# Tuning a nanobody against a bacterial PDZ domain-containing protein

The surface covered by this nanobody was made mostly of β-strands, with small hydrophobic side chains lying among acidic and polar ones. It belonged to a PDZ domain-containing protein from Alphaproteobacteria. All structures and binding effects described here were computed, and none was measured.

Target: MAAVGGGILLLHTGPPKTPPAPPRDRLGILSAPPEASARAGGVLISKVRRGGPASSAGLMTGDVVVEFAGERTQRREDLLRVIAATPPGSFVPISYRRRDETLLTVMRLP

Starting nanobody (VHH, 114 residues): QVQLVETGGGLVQPGGSLRLSCTASGFTVGDYYMTWYRQAPGKQRELVAVIARFTDITNYTDSVRGRFTISRDNTKNMVYLQMNSLKPEDTAVYYCNVYGNTSWGQGTQVTVSS

A model of the two together, with the target as the first chain:
């Protein structure tokens, strides 16, 4: 997408090396590949969408989500599972690591 | 099974202090994220403070940061909210809860008035 206009080519139709993302991005983040997250000990955030729920909760690129909605998140699949099980409108606690500190925020999950 | 009983509210003058207590049953408070919320008349319930499970990492809504302290005592299965430098805008019914629970206790009224 780049930059690509029209259609949905880059959302769910680009060359698949991974399964398609869930239909809705409820957090407004991209996670790093599994190897980088494994080295970080959680779900490493590679991008935060401006104006999304994660941005509003103060999450940033480089943060490592270690617990989401009360559940441990060591892998991207853990995070996706917990998000799918969390009702819309919930205020969810998130423990994350930034520069060797563990921090806590609360996010409203659309 | 899960029950949360809030106590310690009362009438206090501006600048005063109160300590709220939350007695929990049906679960161990140290194993879960515990929260305090408040609801003023005509307003939606809002988060005040949260404490992480297994650790003492906390966070607060901006309007109370530096004045309120959430803590817990795992041996008594209790959670506390120490409220200092109280302001009239802190007047509300205060509720504790465990993350994931959709039932609310009766709450405890805090009134800050001259």
């Amino acid at each position: 997408m780049a930059a690509v206009g029209g259609g949905i080519l880059l959302l769910h139709t680009g060359p698949p090396k991974t399964p398609p993302a869930p239909p809705r991005d409820r957090l407004g983040i991209l996670s790093a590949p599994p190897e980088a997250s494994a080295r970080a000990g959680g779900v490493l955030i590679s991008k935060v969408r401006r104006g999304g729920p994660a941005s509003s909760a103060g999450l940033m690129t480089g943060d490592v989500v270690v617990e989401f909605a009360g559940e441990r998140t060591q892998r991207r699949e853990d995070l996706l599972r917990v998000i799918a099980a969390t009702p819309p409108g919930s205020f969810v606690p998130i423990s994350y690591r930034r520069r060797d500190e563990t921090l806590l925020t609360v996010m409203r999950l659309p | 099974q899960v029950q949360l009983v809030e106590t310690g509210g009362g009438l206090v003058q501006p600048g005063g202090s109160l300590r709220l207590s939350c007695t929990a049953s049906g679960f161990t408070v140290g194993d879960y994220y515990m929260t305090w919320y408040r609801q003023a008349p005509g307003k939606q319930r809002e988060l005040v403070a949260v404490i992480a499970r297994f650790t003492d990492i906390t966070n607060y809504t901006d309007s109370v940061r530096g004045r309120f302290t959430i803590s817990r005592d795992n041996t008594k299965n209790m959670v506390y909210l120490q409220m200092n430098s109280l302001k009239p805008e802190d007047t509300a019914v205060y509720y504790c809860n465990v993350y994931g629970n959709t039932s609310w206790g009766q709450g405890t009224q805090v009134t800050v008035s001259s």

Residues are numbered sequentially along each chain, without an antibody numbering scheme. In the starting model, binder Y33 in CDR1 hydrogen-bonded to target E67 and S95. From CDR2, R53 formed a salt bridge with target E67, while V50, I57 and N59 lay along the target strand around L104. Framework L47 touched target V106, and Y99 in CDR3 rested on target A69, V92 and P93.

## 1. I57->K

Binder I57, in CDR2, packed against target T102, L103 and L104. With lysine there, computed binding went up, and the variant became the best design so far.

K57 kept only the T102 contact but formed a salt bridge with target E101. Elsewhere, binder Y33 settled against target E67, A52 against L104, and Y99 hydrogen-bonded to the backbone of target F91. Pairing a long, positive side chain with a glutamate probably outweighed the lost packing.

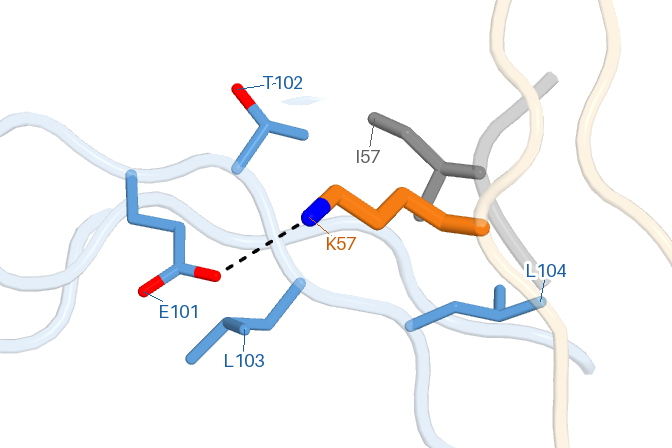
I57->K beside target E101, T102, L103 and L104, with the old side chain in gray, the new one in orange and target residues in blue. Here and below, any dashes link polar atoms that lie close in one sampled model; the discussion ignores those that don't recur across predictions.

## 2. K57->I/N59->H

Binder K57 paired with target E101, and N59, also in CDR2, packed on target L104 and hydrogen-bonded to its backbone. The modelled interaction got stronger, making this the best design so far.

I57 regained its earlier packing and gave up the salt bridge, and the added A52 and Y99 contacts disappeared. H59 kept the backbone hydrogen bond while extending over target T105 and V106. The variant differed from the start only at position 59, so histidine accounted for the gain over that design, probably because its ring covered more of the strand.

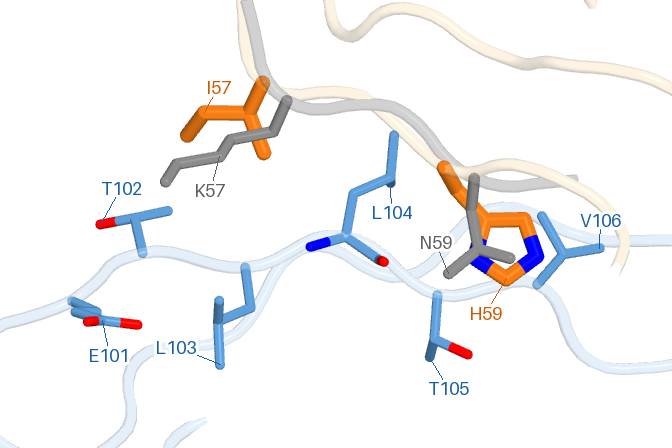
K57->I/N59->H along target residues E101 to V106.

## 3. A52->Y/R53->H/Y99->F

In CDR2, A52 only grazed target S95 and L104, while R53 paired with target E67. Binder Y99 lay on target A69, V92 and P93. The variant was expected to be a much weaker binder and was set aside.

The model could not place it reliably. Crowding at position 52 or loss of the arginine's charge might explain this, but the three changes could not be separated.

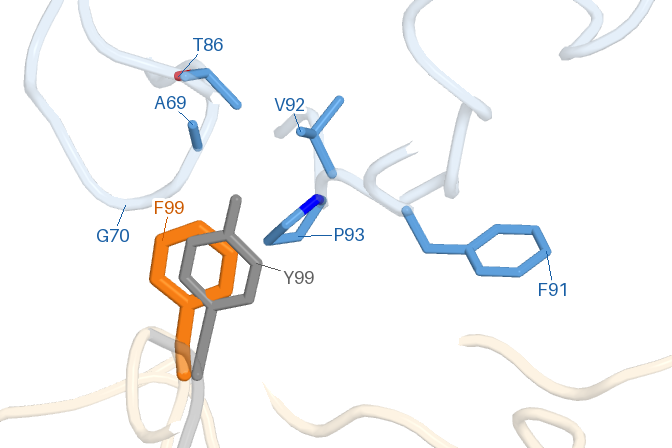
Y99->F near target A69, F91, V92 and P93, with the variant laid onto the earlier design's pose.

## 4. Y33->I/I51->S/R53->Y

Binder Y33 hydrogen-bonded to target E67 and S95 and packed on E67, G70, P93 and L104. R53 also held target E67, and I51 in CDR2 brushed target L104. Computed binding fell sharply, so the changes were dropped.

No dependable binding position emerged. Both partners of target E67 had been replaced at once, a plausible cause, although serine at 51 might also have unsettled the nanobody itself.

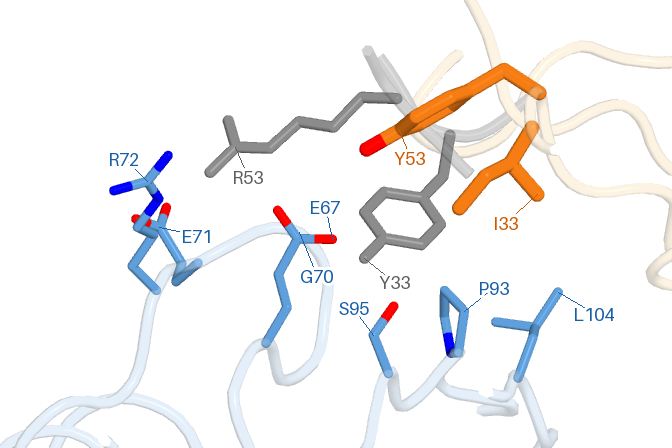
Y33->I and R53->Y near target E67, G70, P93, S95 and L104.

## 5. G100->K

Binder G100, in CDR3, had no lasting contact with the target. Lysine left computed binding about the same, and the variant was not adopted.

K100 nevertheless formed a salt bridge with target E71, packed on A69 and hydrogen-bonded to the A69 backbone. The contacts did not explain the flat result, though exposed salt bridges often barely repay the cost of shedding water and immobilizing a flexible side chain.

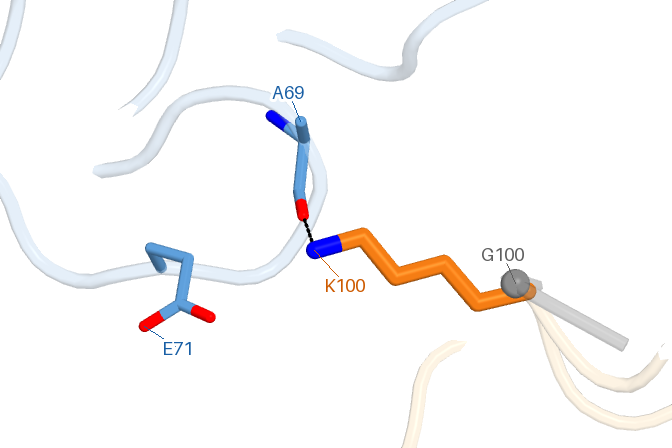
G100->K beside target A69 and E71.

## 6. I51->V/A52->V

These CDR2 neighbours made only glancing contacts, I51 with target L104 and A52 with target S95 and L104. The modelled interaction became far weaker, and neither change was kept.

The complex had no trustworthy arrangement, which such faint original contacts did not explain. Perhaps these residues shaped the loop, or a branched side chain did not fit at 52.

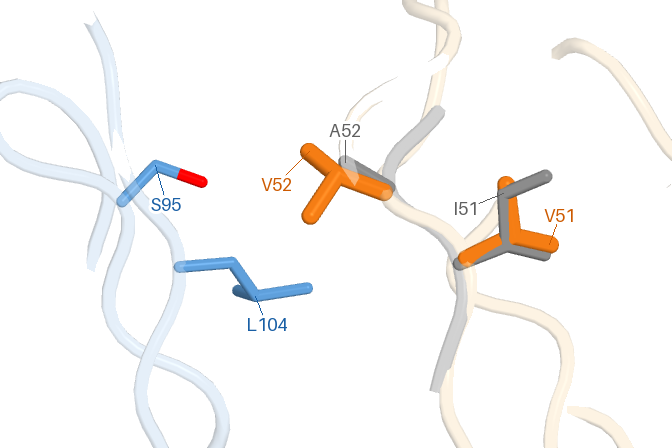
I51->V/A52->V near target S95 and L104, with the variant laid onto the earlier design's pose.

## 7. Y33->P/V50->G

Binder Y33 bridged target E67, S95 and the nearby hydrophobic surface, and V50 packed on target L104. A much weaker binder was predicted, leaving the best design so far unchanged.

The model found no convincing placement. Proline could not supply the tyrosine's hydrogen bonds and glycine offered L104 no side chain. Either might also have disturbed the binder's backbone.

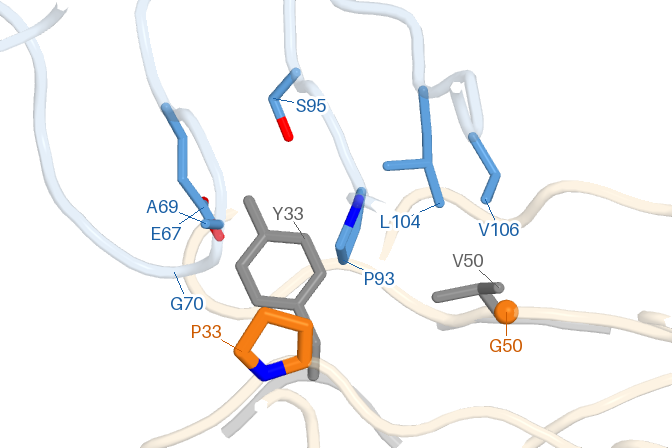
Y33->P/V50->G near target E67, P93, S95, L104 and V106.

## 8. V50->F/I51->F

Binder V50 sat against target L104, which I51 touched only lightly. With two phenylalanines, computed binding went down steeply, and the variant was discarded.

F50 packed on target P93 and V106 instead of L104, while F51 made no steady target contact. The rings were probably too bulky for this part of CDR2, though either could have been responsible.

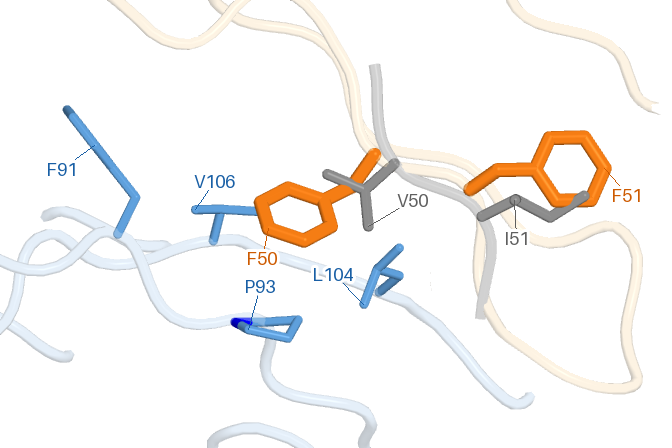
V50->F/I51->F near target F91, P93, L104 and V106.

## 9. D56->G/I57->K/G100->K

Binder D56 in CDR2 and G100 in CDR3 had no steady target contacts, and I57 lay on target T102, L103 and L104. This variant was expected to be a stronger binder and became the best design so far, with H59 carried along.

K57 paired with target E101, K100 engaged target E71 and A69, and binder A52 packed on target L104. G56 made no lasting contact. Removing an acid and adding two bases probably suited this glutamate-rich surface. No single change could be credited, and K100 alone had made little difference.

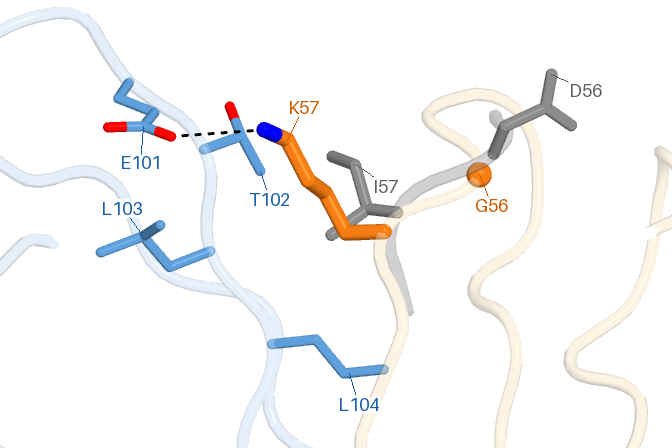
D56->G and I57->K beside target E101, T102, L103 and L104.

## 10. R53->S

Binder R53 formed a salt bridge with target E67. Serine weakened the modelled interaction, so arginine stayed.

S53 was barely within reach of E67. This single change suggested that the arginine's length and positive charge mattered here.

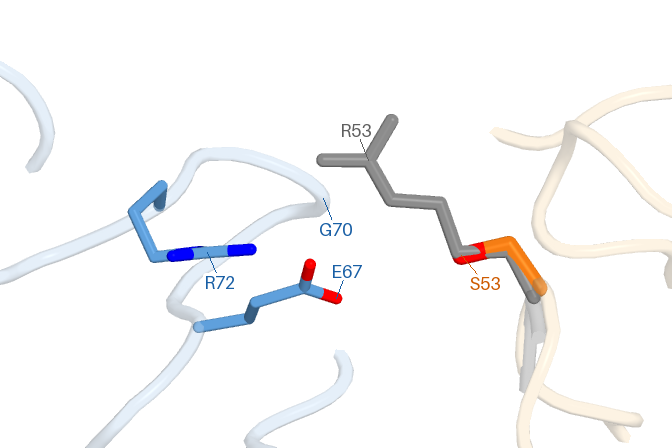
R53->S near target E67, G70 and R72.

## 11. K57->I/H59->N

Binder K57 held target E101 and T102, while H59 covered target L104, T105 and V106. Returning both to their starting residues lowered computed binding, and the reversal was not kept.

I57 traded the salt bridge for more packing. N59 hydrogen-bonded to the backbone of target L104 and packed on L104 and V106, but missed T105. Binder Y33 and A52 also lost target L104, and Y99 lost target V92. The result agreed with the earlier gains from K57 and H59, without showing which mattered more.

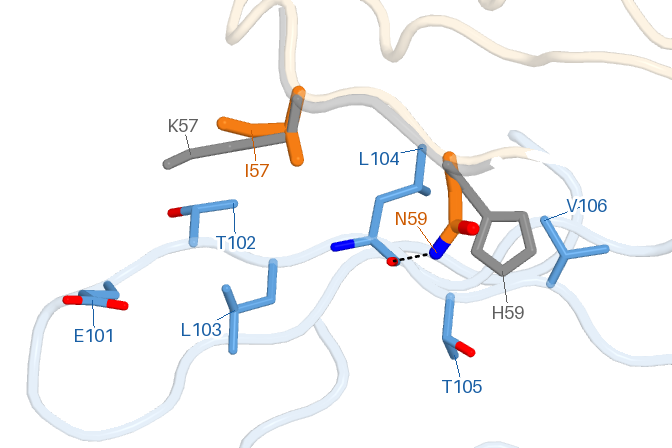
K57->I/H59->N along target residues E101 to V106.

## 12. Y99->W

Binder Y99 packed on target A69, V92 and P93 and, in the best design so far, hydrogen-bonded to the backbone of target F91. Tryptophan was expected to give a far weaker binder and was rejected.

W99 kept that packing and added F91, but its hydrogen bond went to the backbone of target A69. Binder K100 lost both its hydrogen bond and its packing there. The larger ring seemed to displace its neighbour, although K100's small effect alone left the size of the drop partly unexplained.

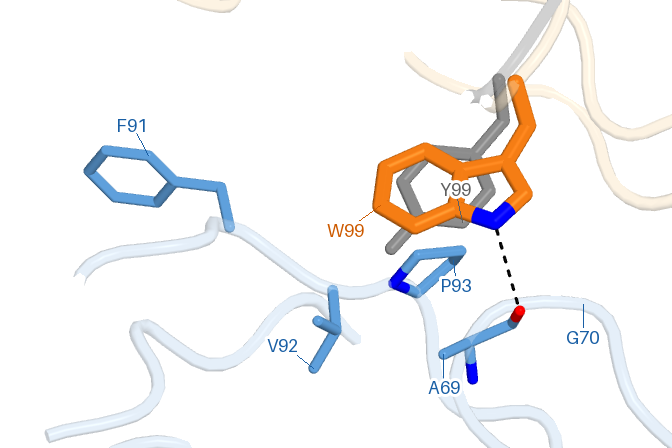
Y99->W near target A69, F91, V92 and P93.

## 13. T55->H/H59->Y

In CDR2, T55 packed on target T102, and H59 on target L104, T105 and V106. The modelled interaction was essentially unchanged, so the best design so far stood.

Y59 covered the same residues as histidine, suggesting that either flat ring could serve. H55 kept T102 and hydrogen-bonded to target S95, while binder K57 lost its salt bridge with target E101 and touched L103. Gains and losses may have cancelled.

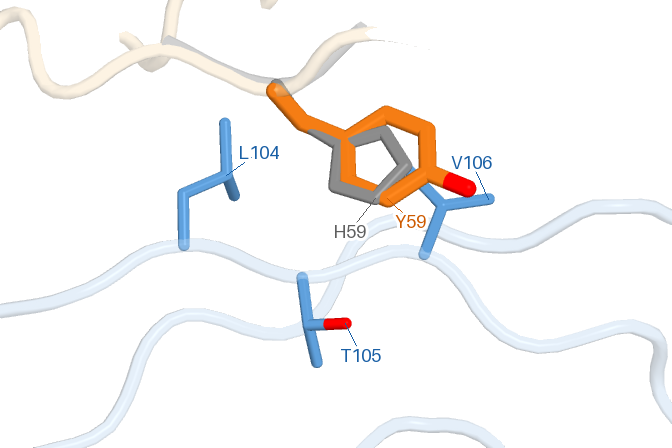
H59->Y beside target L104, T105 and V106.

## 14. Y33->N/K100->R

Binder Y33 hydrogen-bonded to target E67 and S95 amid broad packing, and K100 engaged target A69 and E71. Computed binding dropped a long way, and both changes were abandoned.

The nanobody sat differently on the target. N33 touched only target P93, and R100 hydrogen-bonded to the backbone of target A85. Since arginine preserved the charge at 100, loss of the tyrosine seemed the likelier cause, though it was not isolated.

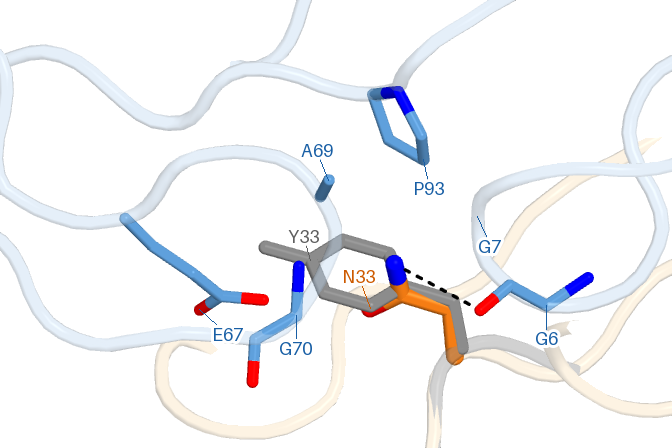
Y33->N near target E67, A69, G70 and P93, with the old binder laid onto the new pose.

## 15. T58->S

Binder T58, in CDR2, only skimmed target L104. Computed binding held about level with serine, and threonine was retained.

S58 made the same faint contact, so the threonine's extra methyl group apparently contributed little.

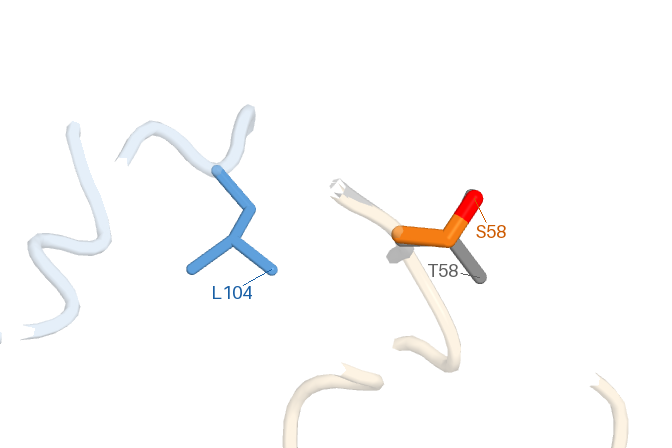
T58->S beside target L104.

## 16. Y99->T

Binder Y99 covered target A69, V92 and P93 and reached the backbone of F91. With threonine, the modelled interaction got weaker, and tyrosine remained.

T99 touched target A69 and P93 but lost V92 and the hydrogen bond. Binder V50 picked up target V106, while K57 lost target T102 and K100 lost its hydrogen bond to target A69. Threonine was probably too short to span this patch. Like tryptophan, it failed to reproduce the tyrosine's bond to F91.

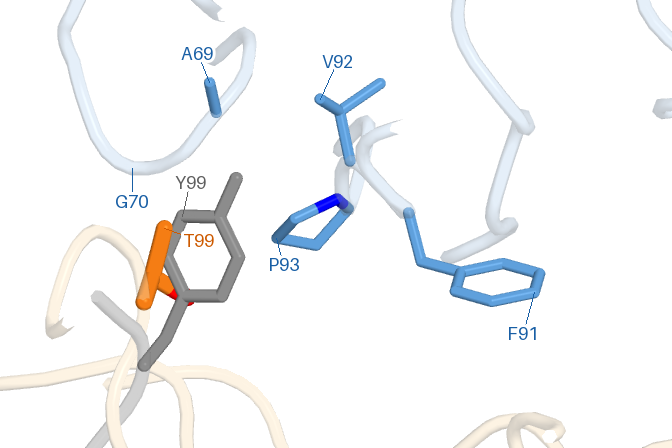
Y99->T near target A69, F91, V92 and P93.

## 17. Y33->L/K57->S

Binder Y33 hydrogen-bonded to target E67 and S95 and packed around them, while K57 paired with target E101. The variant was expected to be a weaker binder and was not carried forward.

L33 kept only packing on target G70 and P93. S57 hydrogen-bonded to target S95 and touched T102 and L103, with no salt bridge. Binder R53 also exchanged its salt bridge for backbone hydrogen bonds involving target E67 and G70, and Y99 and K100 each lost a contact. The loss of both charge pairs and the tyrosine's hydrogen bonds was a likely reason.

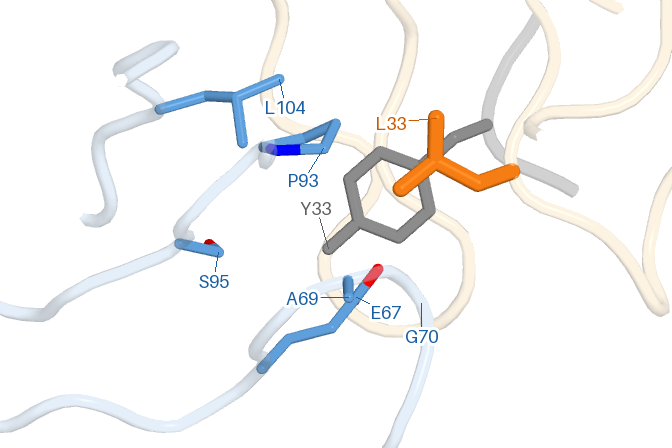
Y33->L near target E67, G70, P93, S95 and L104.

## What the predictions favored on this target

The best design overall was variant 9, carrying D56->G/I57->K/N59->H/G100->K relative to the start. It was expected to be a much stronger binder than the starting nanobody, and its interface was modelled with confidence.

Final nanobody: QVQLVETGGGLVQPGGSLRLSCTASGFTVGDYYMTWYRQAPGKQRELVAVIARFTGKTHYTDSVRGRFTISRDNTKNMVYLQMNSLKPEDTAVYYCNVYKNTSWGQGTQVTVSS

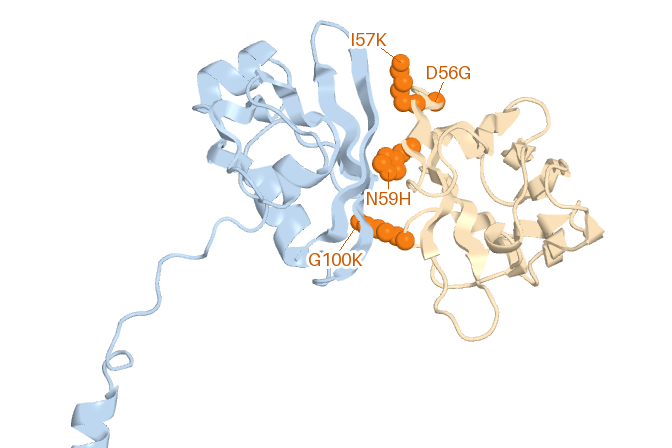
The final complex, with the target in pale blue, the binder in pale orange and side chains that differ from the start as orange spheres.

The predictions favored tyrosines at binder positions 33 and 99, each combining ring packing with hydrogen bonding. Y33 reached target E67 and S95, and every variant replacing it fared worse, though always alongside other changes. Y99 covered target A69, V92 and P93 and reached the F91 backbone, and neither a larger nor a smaller side chain matched it when tried alone.

They also favored long, positive side chains facing the target's glutamates: R53 for E67 and K57 for E101. K100 reached target E71 but brought no clear gain alone, and G56 was never tested separately. Along target L104 to V106, a flat ring suited binder position 59, with histidine preferred to asparagine and tyrosine apparently tolerated. Binder L47, V50 and A52 completed the packing there.

The changes to avoid, by these predictions, were replacing either tyrosine, shortening R53 to an uncharged residue, and remodelling binder positions 50 to 52, where every combination tried brought a large loss in computed binding.